# A nanobody against a Fido domain-containing protein

The nanobody covers a mostly helical surface on a bacterial Fido domain-containing protein, where hydrophobic side chains lie alongside a few polar and charged ones. All structures and binding outcomes here are computed predictions, not laboratory measurements.

Target sequence: MTWDWIQPSVVYAIHDKQLAEHGGAAGIKDRNLIESALARPQQRATYGNPPPDAADLAAAYAFGIVRNHGFNDGNKRIAWILARLFLALNKCTLQFDQSEAYTTMMSLSAGNLGEQEFAEWLRQRIV

Starting nanobody: DVQLVESGGGLVQPGGSLRLSCAASGFTPSTIAVGWFRQAPGKEREFIGAIILMIGVAYYEVSEKGRFTISRDNSKNTLYLQMNSLRPEDTAVYYCAADRRLRFTSGWDYWGQGTLVTVSS

Here is the predicted structure of the unmutated complex.
């Protein structure tokens, strides 16, 4: 399976735009934490057993970003955007209710929803 | 089918400004990005920057130093390239392109015909 990955420069551009639109503390708290989060889906695709699907990898992006907290602000919003972008890049159409997505991302960020549970939530909304 | 038509090219003096337009139509949900490339005489086509349609985020080739700005009209499927502080080295044919894979280099899926920008005294 060949996947189209999100380039790190795109992630930083998304963060800059999110800060410009929503406010918050500028900049990066720890670049290594961001890079570790971005490597996680690729490691899953290489070593995962059973092999991950698109929902698993999108969830890995989102979970890594919210858990590692590499940006000073906007980690939850960036995590959600990366999950959606990864699915779109890999020809998956996601249909979701906005308020449900917000609540789900809050739960993921707070640790009340696990990565596998989030992957399943995404999987059920891929059409 | 995706169609891209550039306009706004012309002759401009060094230090001047120019705004290019790209009229776009026929996008599908699989169309991820729309952006700008240029090709100077005798050189390879080079990436300038693009907008990711899903979220309206612009990104640029690292070597661009803020002289160029990409924007999009929310209502008209029109992409703009604002070029400031133009130099003779910016003389090139400027192309609008669309892509399904969010690449930084050539090899994008759809291309316009190009519009010529000449920077000369």
């Amino acid at each position: 399976m060949t996947w189209d990955w999100i380039q790190p420069s795109v992630v930083y551009a998304i963060h800059d735009k999110q800060l410009a639109e929503h406010g918050g503390a500028a900049g990066i708290k720890d670049r290594n934490l961001i890079e570790s989060a971005l490597a996680r889906p690729q490691q899953r695709a290489t070593y995962g057993n059973p092999p991950p699907d698109a929902a698993d990898l999108a969830a890995a992006y989102a979970f890594g970003i919210v858990r590692n907290h590499g940006f000073n602000d906007g980690n939850k919003r960036i995590a959600w955007i990366l999950a959606r972008l990864f699915l779109a890049l890999n020809k998956c159409t996601l249909q979701f209710d906005q308020s449900e997505a917000y609540t789900t991302m809050m739960s993921l960020s707070a640790g009340n929803l696990g990565e596998q549970e989030f992957a399943e939530w995404l999987r059920q909304r891929i059409v | 089918d995706v169609q891209l038509v550039e306009s706004g090219g012309g002759l401009v003096q060094p230090g001047g400004s120019l705004r290019l337009s790209c009229a776009a139509s026929g996008f599908t949900p699989s169309t991820i990005a729309v952006g700008w490339f240029r090709q100077a005489p005798g050189k390879e086509r080079e990436f300038i920057g693009a907008i990711i349609l899903m979220i309206g985020v612009a990104y640029y080739e690292v070597s661009e130093k803020g002289r160029f700005t990409i924007s999009r009209d929310n209502s008209k499927n029109t992409l703009y390239l604002q070029m400031n502080s133009l130099r003779p080295e910016d003389t090139a044919v400027y192309y609008c392109a669309a892509d399904r894979r969010l690449r930084f280099t050539s090899g994008w899926d759809y291309w316009g015909q190009g519009t010529l920008v000449t920077v000369s005294s």

Numbering runs sequentially along each chain rather than following an antibody scheme. Residues belong to the binder unless marked as the target's.

At the start, Ile32 in CDR1 rests on target Ala88 and Leu89. CDR2 lies across target Ala13, Ile14, Lys17, Ile81, Arg84 and Leu85. In CDR3, Leu102 meets target Val10, Leu85 and Leu89, while Phe104 reaches target Gln7, Ser9 and Val10. Each step is made from, and compared with, the best design so far.

## The three loops on the helical face

Step 1. What do M54V and Y59K in CDR2 do together with F104M in CDR3?

Prediction: Computed binding goes down sharply. Met54 originally lies against target Arg84 and Leu85, Tyr59 grazes target Ala13, and Phe104 covers target Gln7, Ser9 and Val10. The variant cannot be placed reliably, so its contacts are unknown. Valine may lack methionine's reach, but any of the changes could be responsible.

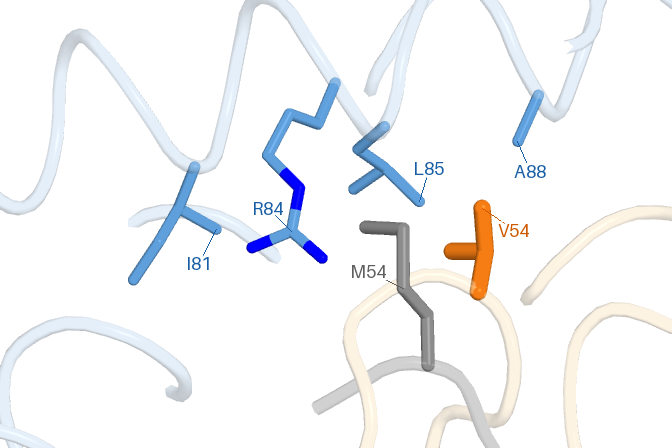
M54V beside target Ile81, Arg84, Leu85 and Ala88, with the old side chain gray, the new one orange and target residues blue. In every panel, a dashed line is a polar contact in that particular model; the discussion ignores those that don't recur across predictions.

Step 2. How does the design fare with I55D and V57T in CDR2 and T105N in CDR3?

Prediction: It ranks far lower, with no dependable bound structure. Beforehand, Ile55 touches target Ile14 and Ile81, Val57 touches target Ala13, Ile14 and Lys17, and Thr105 has no lasting contact. Burying a charged aspartate against isoleucines would be costly, which may explain the loss.

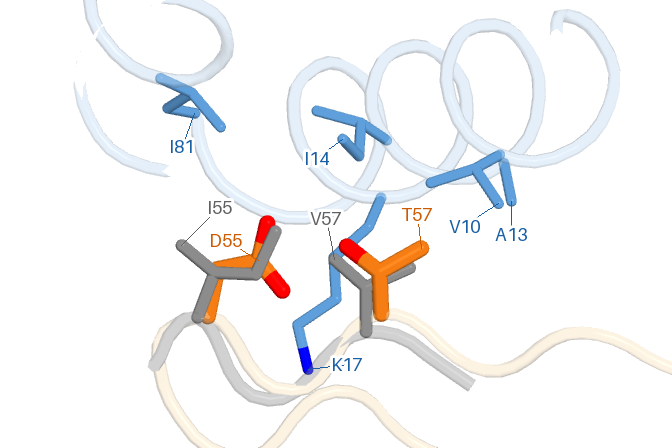
V57T and I55D, overlaid on the earlier design's pose, with target Val10, Ala13, Ile14, Lys17 and Ile81.

Step 3. What follows from M54W, V57Q and F104H?

Prediction: Predicted affinity is much lower, and the binder's position becomes uncertain. Tryptophan may be too bulky for Met54's place at target Arg84 and Leu85, and glutamine too long and polar for Val57's place by target Ile14. Their effects cannot be separated from that of F104H.

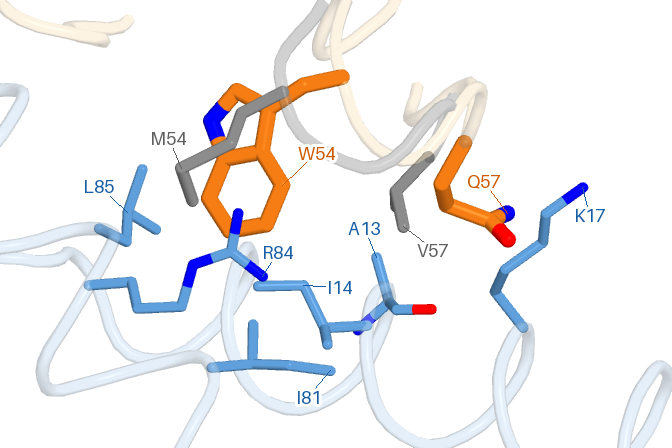
M54W and V57Q with target Ala13, Ile14, Lys17, Ile81, Arg84 and Leu85.

Step 4. What happens with I32N in CDR1 plus I52V and G56R in CDR2?

Prediction: The set is predicted to impair binding severely. In the starting design, Ile32 covers target Ala88 and Leu89, Ile52 brushes target Val10 and Leu85, and the Gly56 backbone hydrogen-bonds to target Lys17. The variant has no trustworthy pose. Polar asparagine may suit the hydrophobic patch poorly, and arginine may repel the lysine.

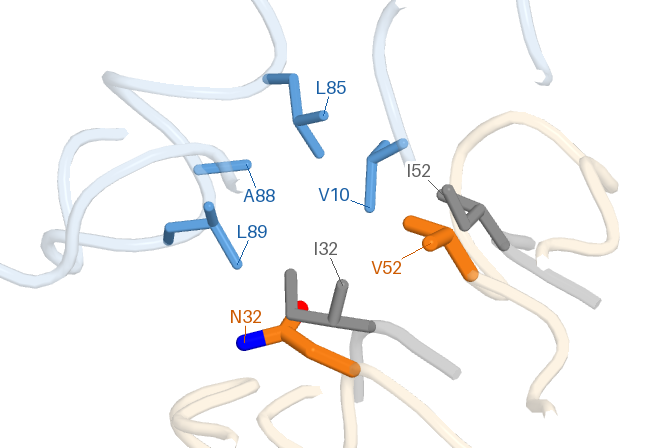
I32N and I52V with target Val10, Leu85, Ala88 and Leu89.

## Around target Lys17 and Gln7

Step 5. Where do P29S in CDR1, G56D and F104I leave the design?

Prediction: It ranks about the same, so the starting design stays. Asp56 keeps the backbone hydrogen bond to target Lys17 and adds a salt bridge. Ile104 retains target Gln7 but loses target Ser9 and Val10, and position 29 has no regular contact either way. Gain and loss may cancel, or both may be small.

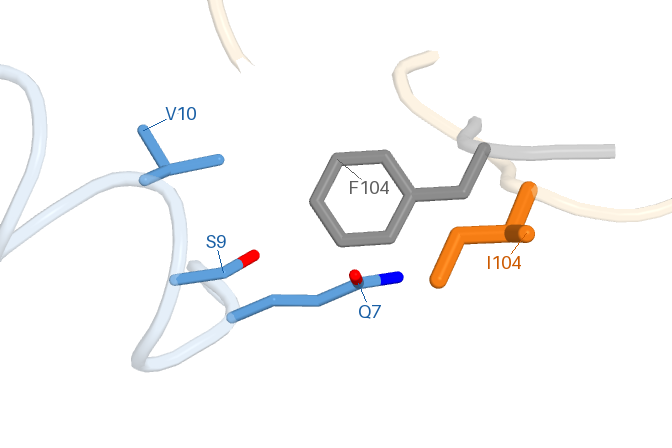
F104I with target Gln7, Ser9 and Val10.

Step 6. What is the effect of V57A with F104H?

Prediction: Computed binding goes up, making this the best design so far. The smaller Ala57 keeps target Ile14 and Lys17 but releases target Ala13. His104 gives up phenylalanine's packing and only skims target Ser9. These reduced contacts do not explain the gain.

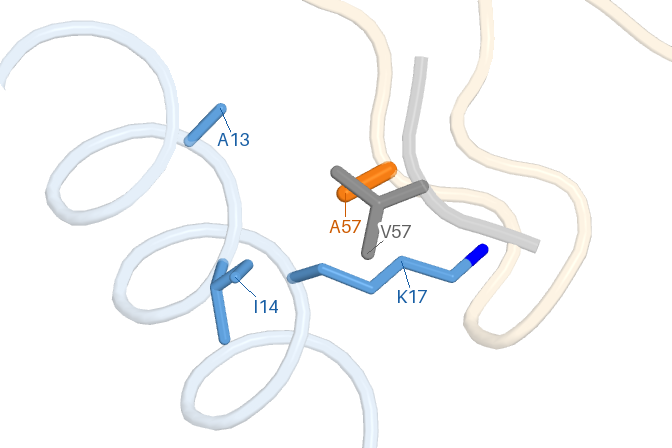
V57A with target Ala13, Ile14 and Lys17.

Step 7. How do G56D and A57V combine with R101G in CDR3?

Prediction: Predicted affinity is essentially unchanged, and the changes are not kept. Asp56 turns a faint contact with target Lys17 into a backbone hydrogen bond and a salt bridge, while Val57 regains target Ala13. Possibly offsetting this, Gly101 loses arginine's salt bridge to target Asp4, and Ile52 leaves target Ile14.

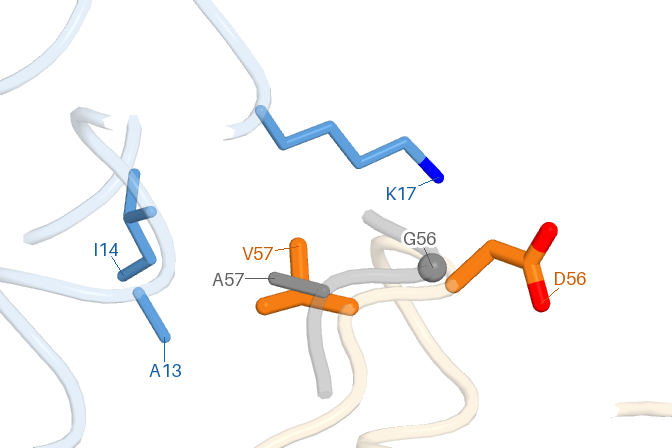
A57V and G56D with target Ala13, Ile14 and Lys17.

Step 8. What if G56D and A57V come with W108H in CDR3 instead?

Prediction: Computed binding holds about level, and the step 6 design stays. Positions 56 and 57 gain the same contacts as in step 7, while Ile52 shifts from target Ile14 to target Leu85. Neither residue at 108 touches the target consistently. Again, the added salt bridge brings no evident net benefit.

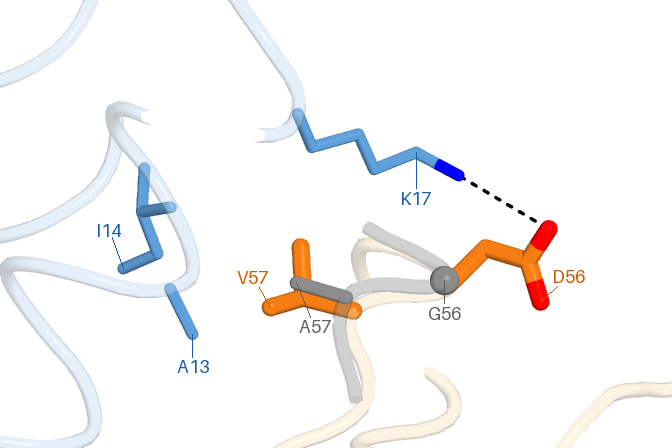
A57V and G56D beside target Ala13, Ile14 and Lys17.

Step 9. What comes of A57V, R101G and H104Y?

Prediction: The predicted effect is negative. Val57 adds target Ala13, Tyr104 leans on target Gln7, and Gly56 hydrogen-bonds to target Lys17. However, the salt bridge to target Asp4 disappears, Ile52 loses target Ile14, and Arg100 nears the similarly charged target Lys91. A57V and R101G also occur in step 7, so their context or the tyrosine may matter.

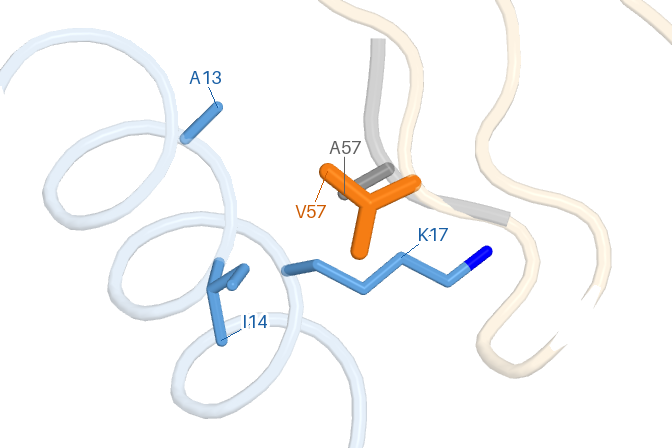
A57V with target Ala13, Ile14 and Lys17.

Step 10. How does a variant with G56D, A57T and R101K compare?

Prediction: It ranks lower. Asp56 pairs with target Lys17, and Lys101 preserves the salt bridge to target Asp4. Thr57 touches target Ala13 and Lys17, but both it and Ile52 lose target Ile14, and Leu102 loses target Leu85. Charge pairs apparently do not make up for lost hydrophobic packing.

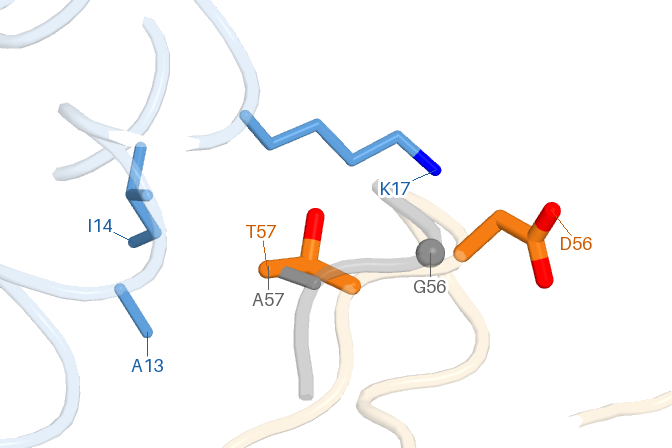
A57T and G56D with target Ala13, Ile14 and Lys17.

## Target Val10, Leu85 and their surroundings

Step 11. What do I52V, Y59V and H104N do?

Prediction: Predicted affinity is far lower. Ile52 sits against target Val10 and Ile14, whereas the shorter Val52 hardly reaches target Val10 and Leu85. Val59 adds target Ser9 and Ala13 to tyrosine's contact with target Val10, and Asn104 just grazes target Gln7. Leu102 loses target Leu85 and Leu89, suggesting that the hydrophobic centre loosens.

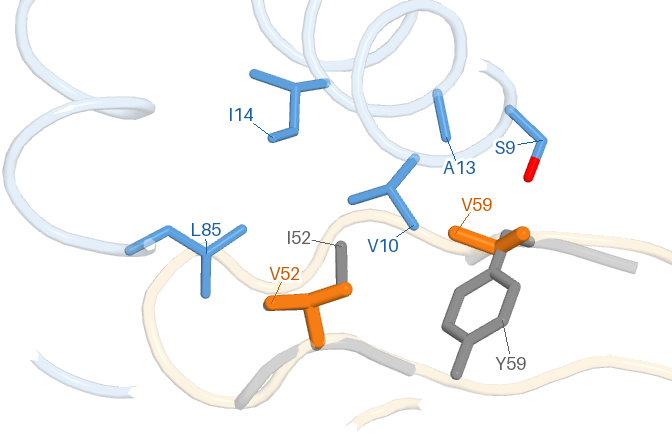
Y59V and I52V with target Ser9, Val10, Ala13, Ile14 and Leu85.

Step 12. How does the design respond to I32L and Y59F?

Prediction: Computed binding goes down. Leu32 still meets target Ala88 and Leu89, and Phe59 still meets target Val10. Elsewhere, Arg101 stops packing against target Asp4, and Leu102 against target Val10. The altered branching or the missing hydroxyl may shift how CDR3 sits.

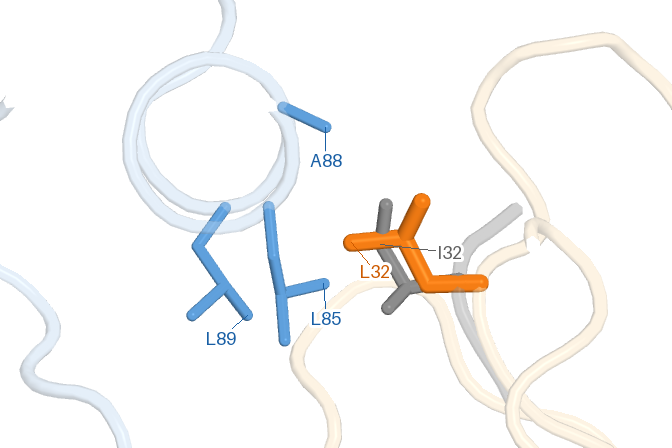
I32L with target Leu85, Ala88 and Leu89.

Step 13. What results from R101G, H104R and D109L, all in CDR3?

Prediction: They are predicted to improve binding and are carried forward. Where His104 only skims target Ser9, the longer Arg104 hydrogen-bonds to target Gln7 and Ser9. That may help, although no change is isolated, and position 109 has no stable contact before or after. The gain comes despite Gly101 losing the salt bridge to target Asp4, Ile32 leaving target Leu89, Ile52 leaving target Ile14, and Arg100 approaching target Lys91.

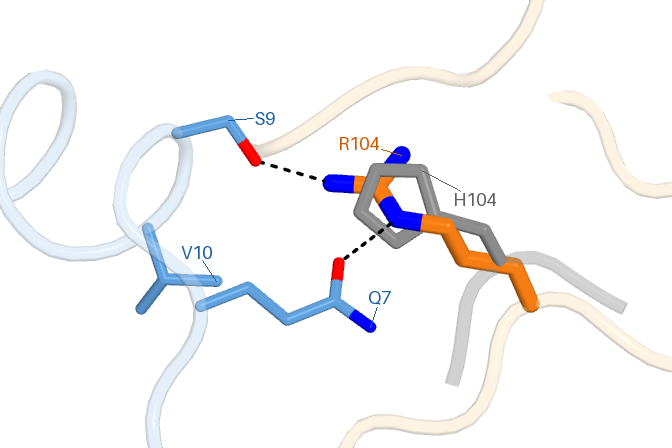
H104R with target Gln7, Ser9 and Val10.

Step 14. Where do A57V, R104F and W108H take the design?

Prediction: It ranks higher and becomes the best design so far. Val57 touches target Ala13, Ile14 and Lys17, as Ala57 does in the step 13 design. Phe104 gives up arginine's hydrogen bonds and, like His108, has no persistent contact. Ile32 regains target Leu89, Ile52 takes over target Leu85 from Leu102, and Gly56 hydrogen-bonds to target Lys17. The benefit may come from how the loops settle together.

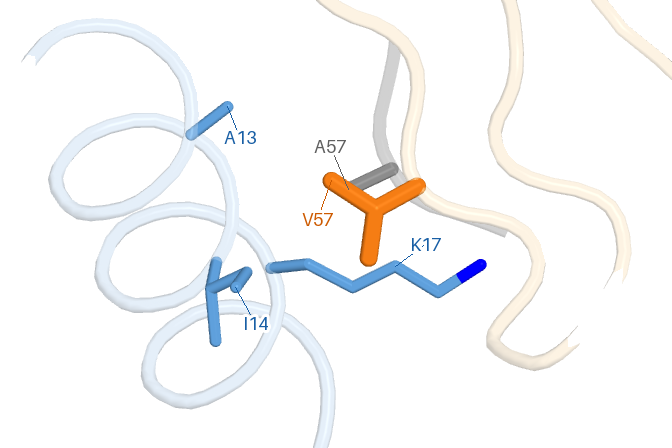
A57V beside target Ala13, Ile14 and Lys17.

Step 15. What is the effect of I52M and Y59M in CDR2?

Prediction: The predicted effect is strongly negative. Met52 keeps target Leu85 and adds target Val10 and Ile14, while Met59 keeps target Val10. Yet target Gln7 loses both its hydrogen bond with the Leu102 backbone and its packing with Arg103. The flexible methionines may gain local contact at the expense of CDR3's fit.

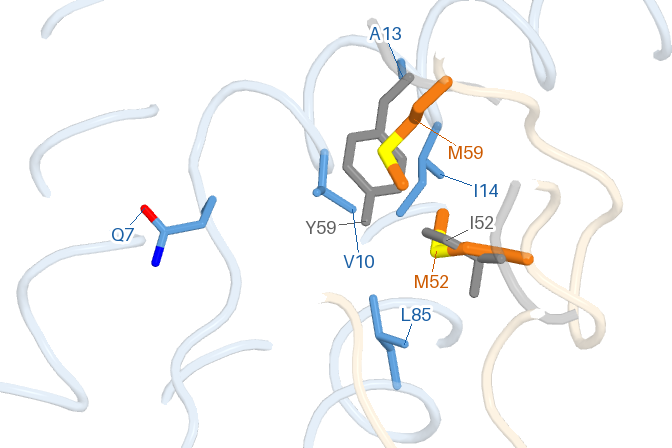
I52M and Y59M with target Gln7, Val10, Ala13, Ile14 and Leu85.

## The whole interface

The step 14 design is the best overall: DVQLVESGGGLVQPGGSLRLSCAASGFTPSTIAVGWFRQAPGKEREFIGAIILMIGVAYYEVSEKGRFTISRDNSKNTLYLQMNSLRPEDTAVYYCAADRGLRFTSGHLYWGQGTLVTVSS

It ranks far higher than the start, yet differs only by R101G, W108H and D109L. None of these residues is a main contact, so they may act together through the shape of CDR3.

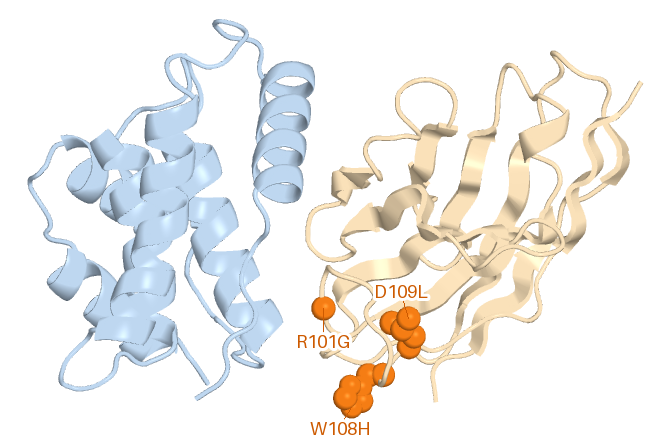
The final complex, with the target pale blue, the binder pale orange and side chains that differ from the start as orange spheres.

The predictions favor hydrophobic cover for the target's helices: Ile32 on target Ala88 and Leu89, Ile52 and Met54 on target Leu85, Ile55 on target Ile14 and Ile81, Tyr59 on target Val10, and Leu102 on target Val10 and Leu89. Position 57 suits a small nonpolar side chain, alanine or valine. Hydrogen bonds complete the interface, from the Gly56 backbone to target Lys17, the Leu102 backbone to target Gln7, and Arg103 to the backbone of target Trp5.

Position 104 accepts varied side chains, and salt bridges to target Asp4 or Lys17 appear optional. Although the changes come in groups, the predictions favor avoiding polar replacements at 32, 55 and 57, positive charge at 56, and even similar hydrophobic substitutes at 32, 52, 54 and 59.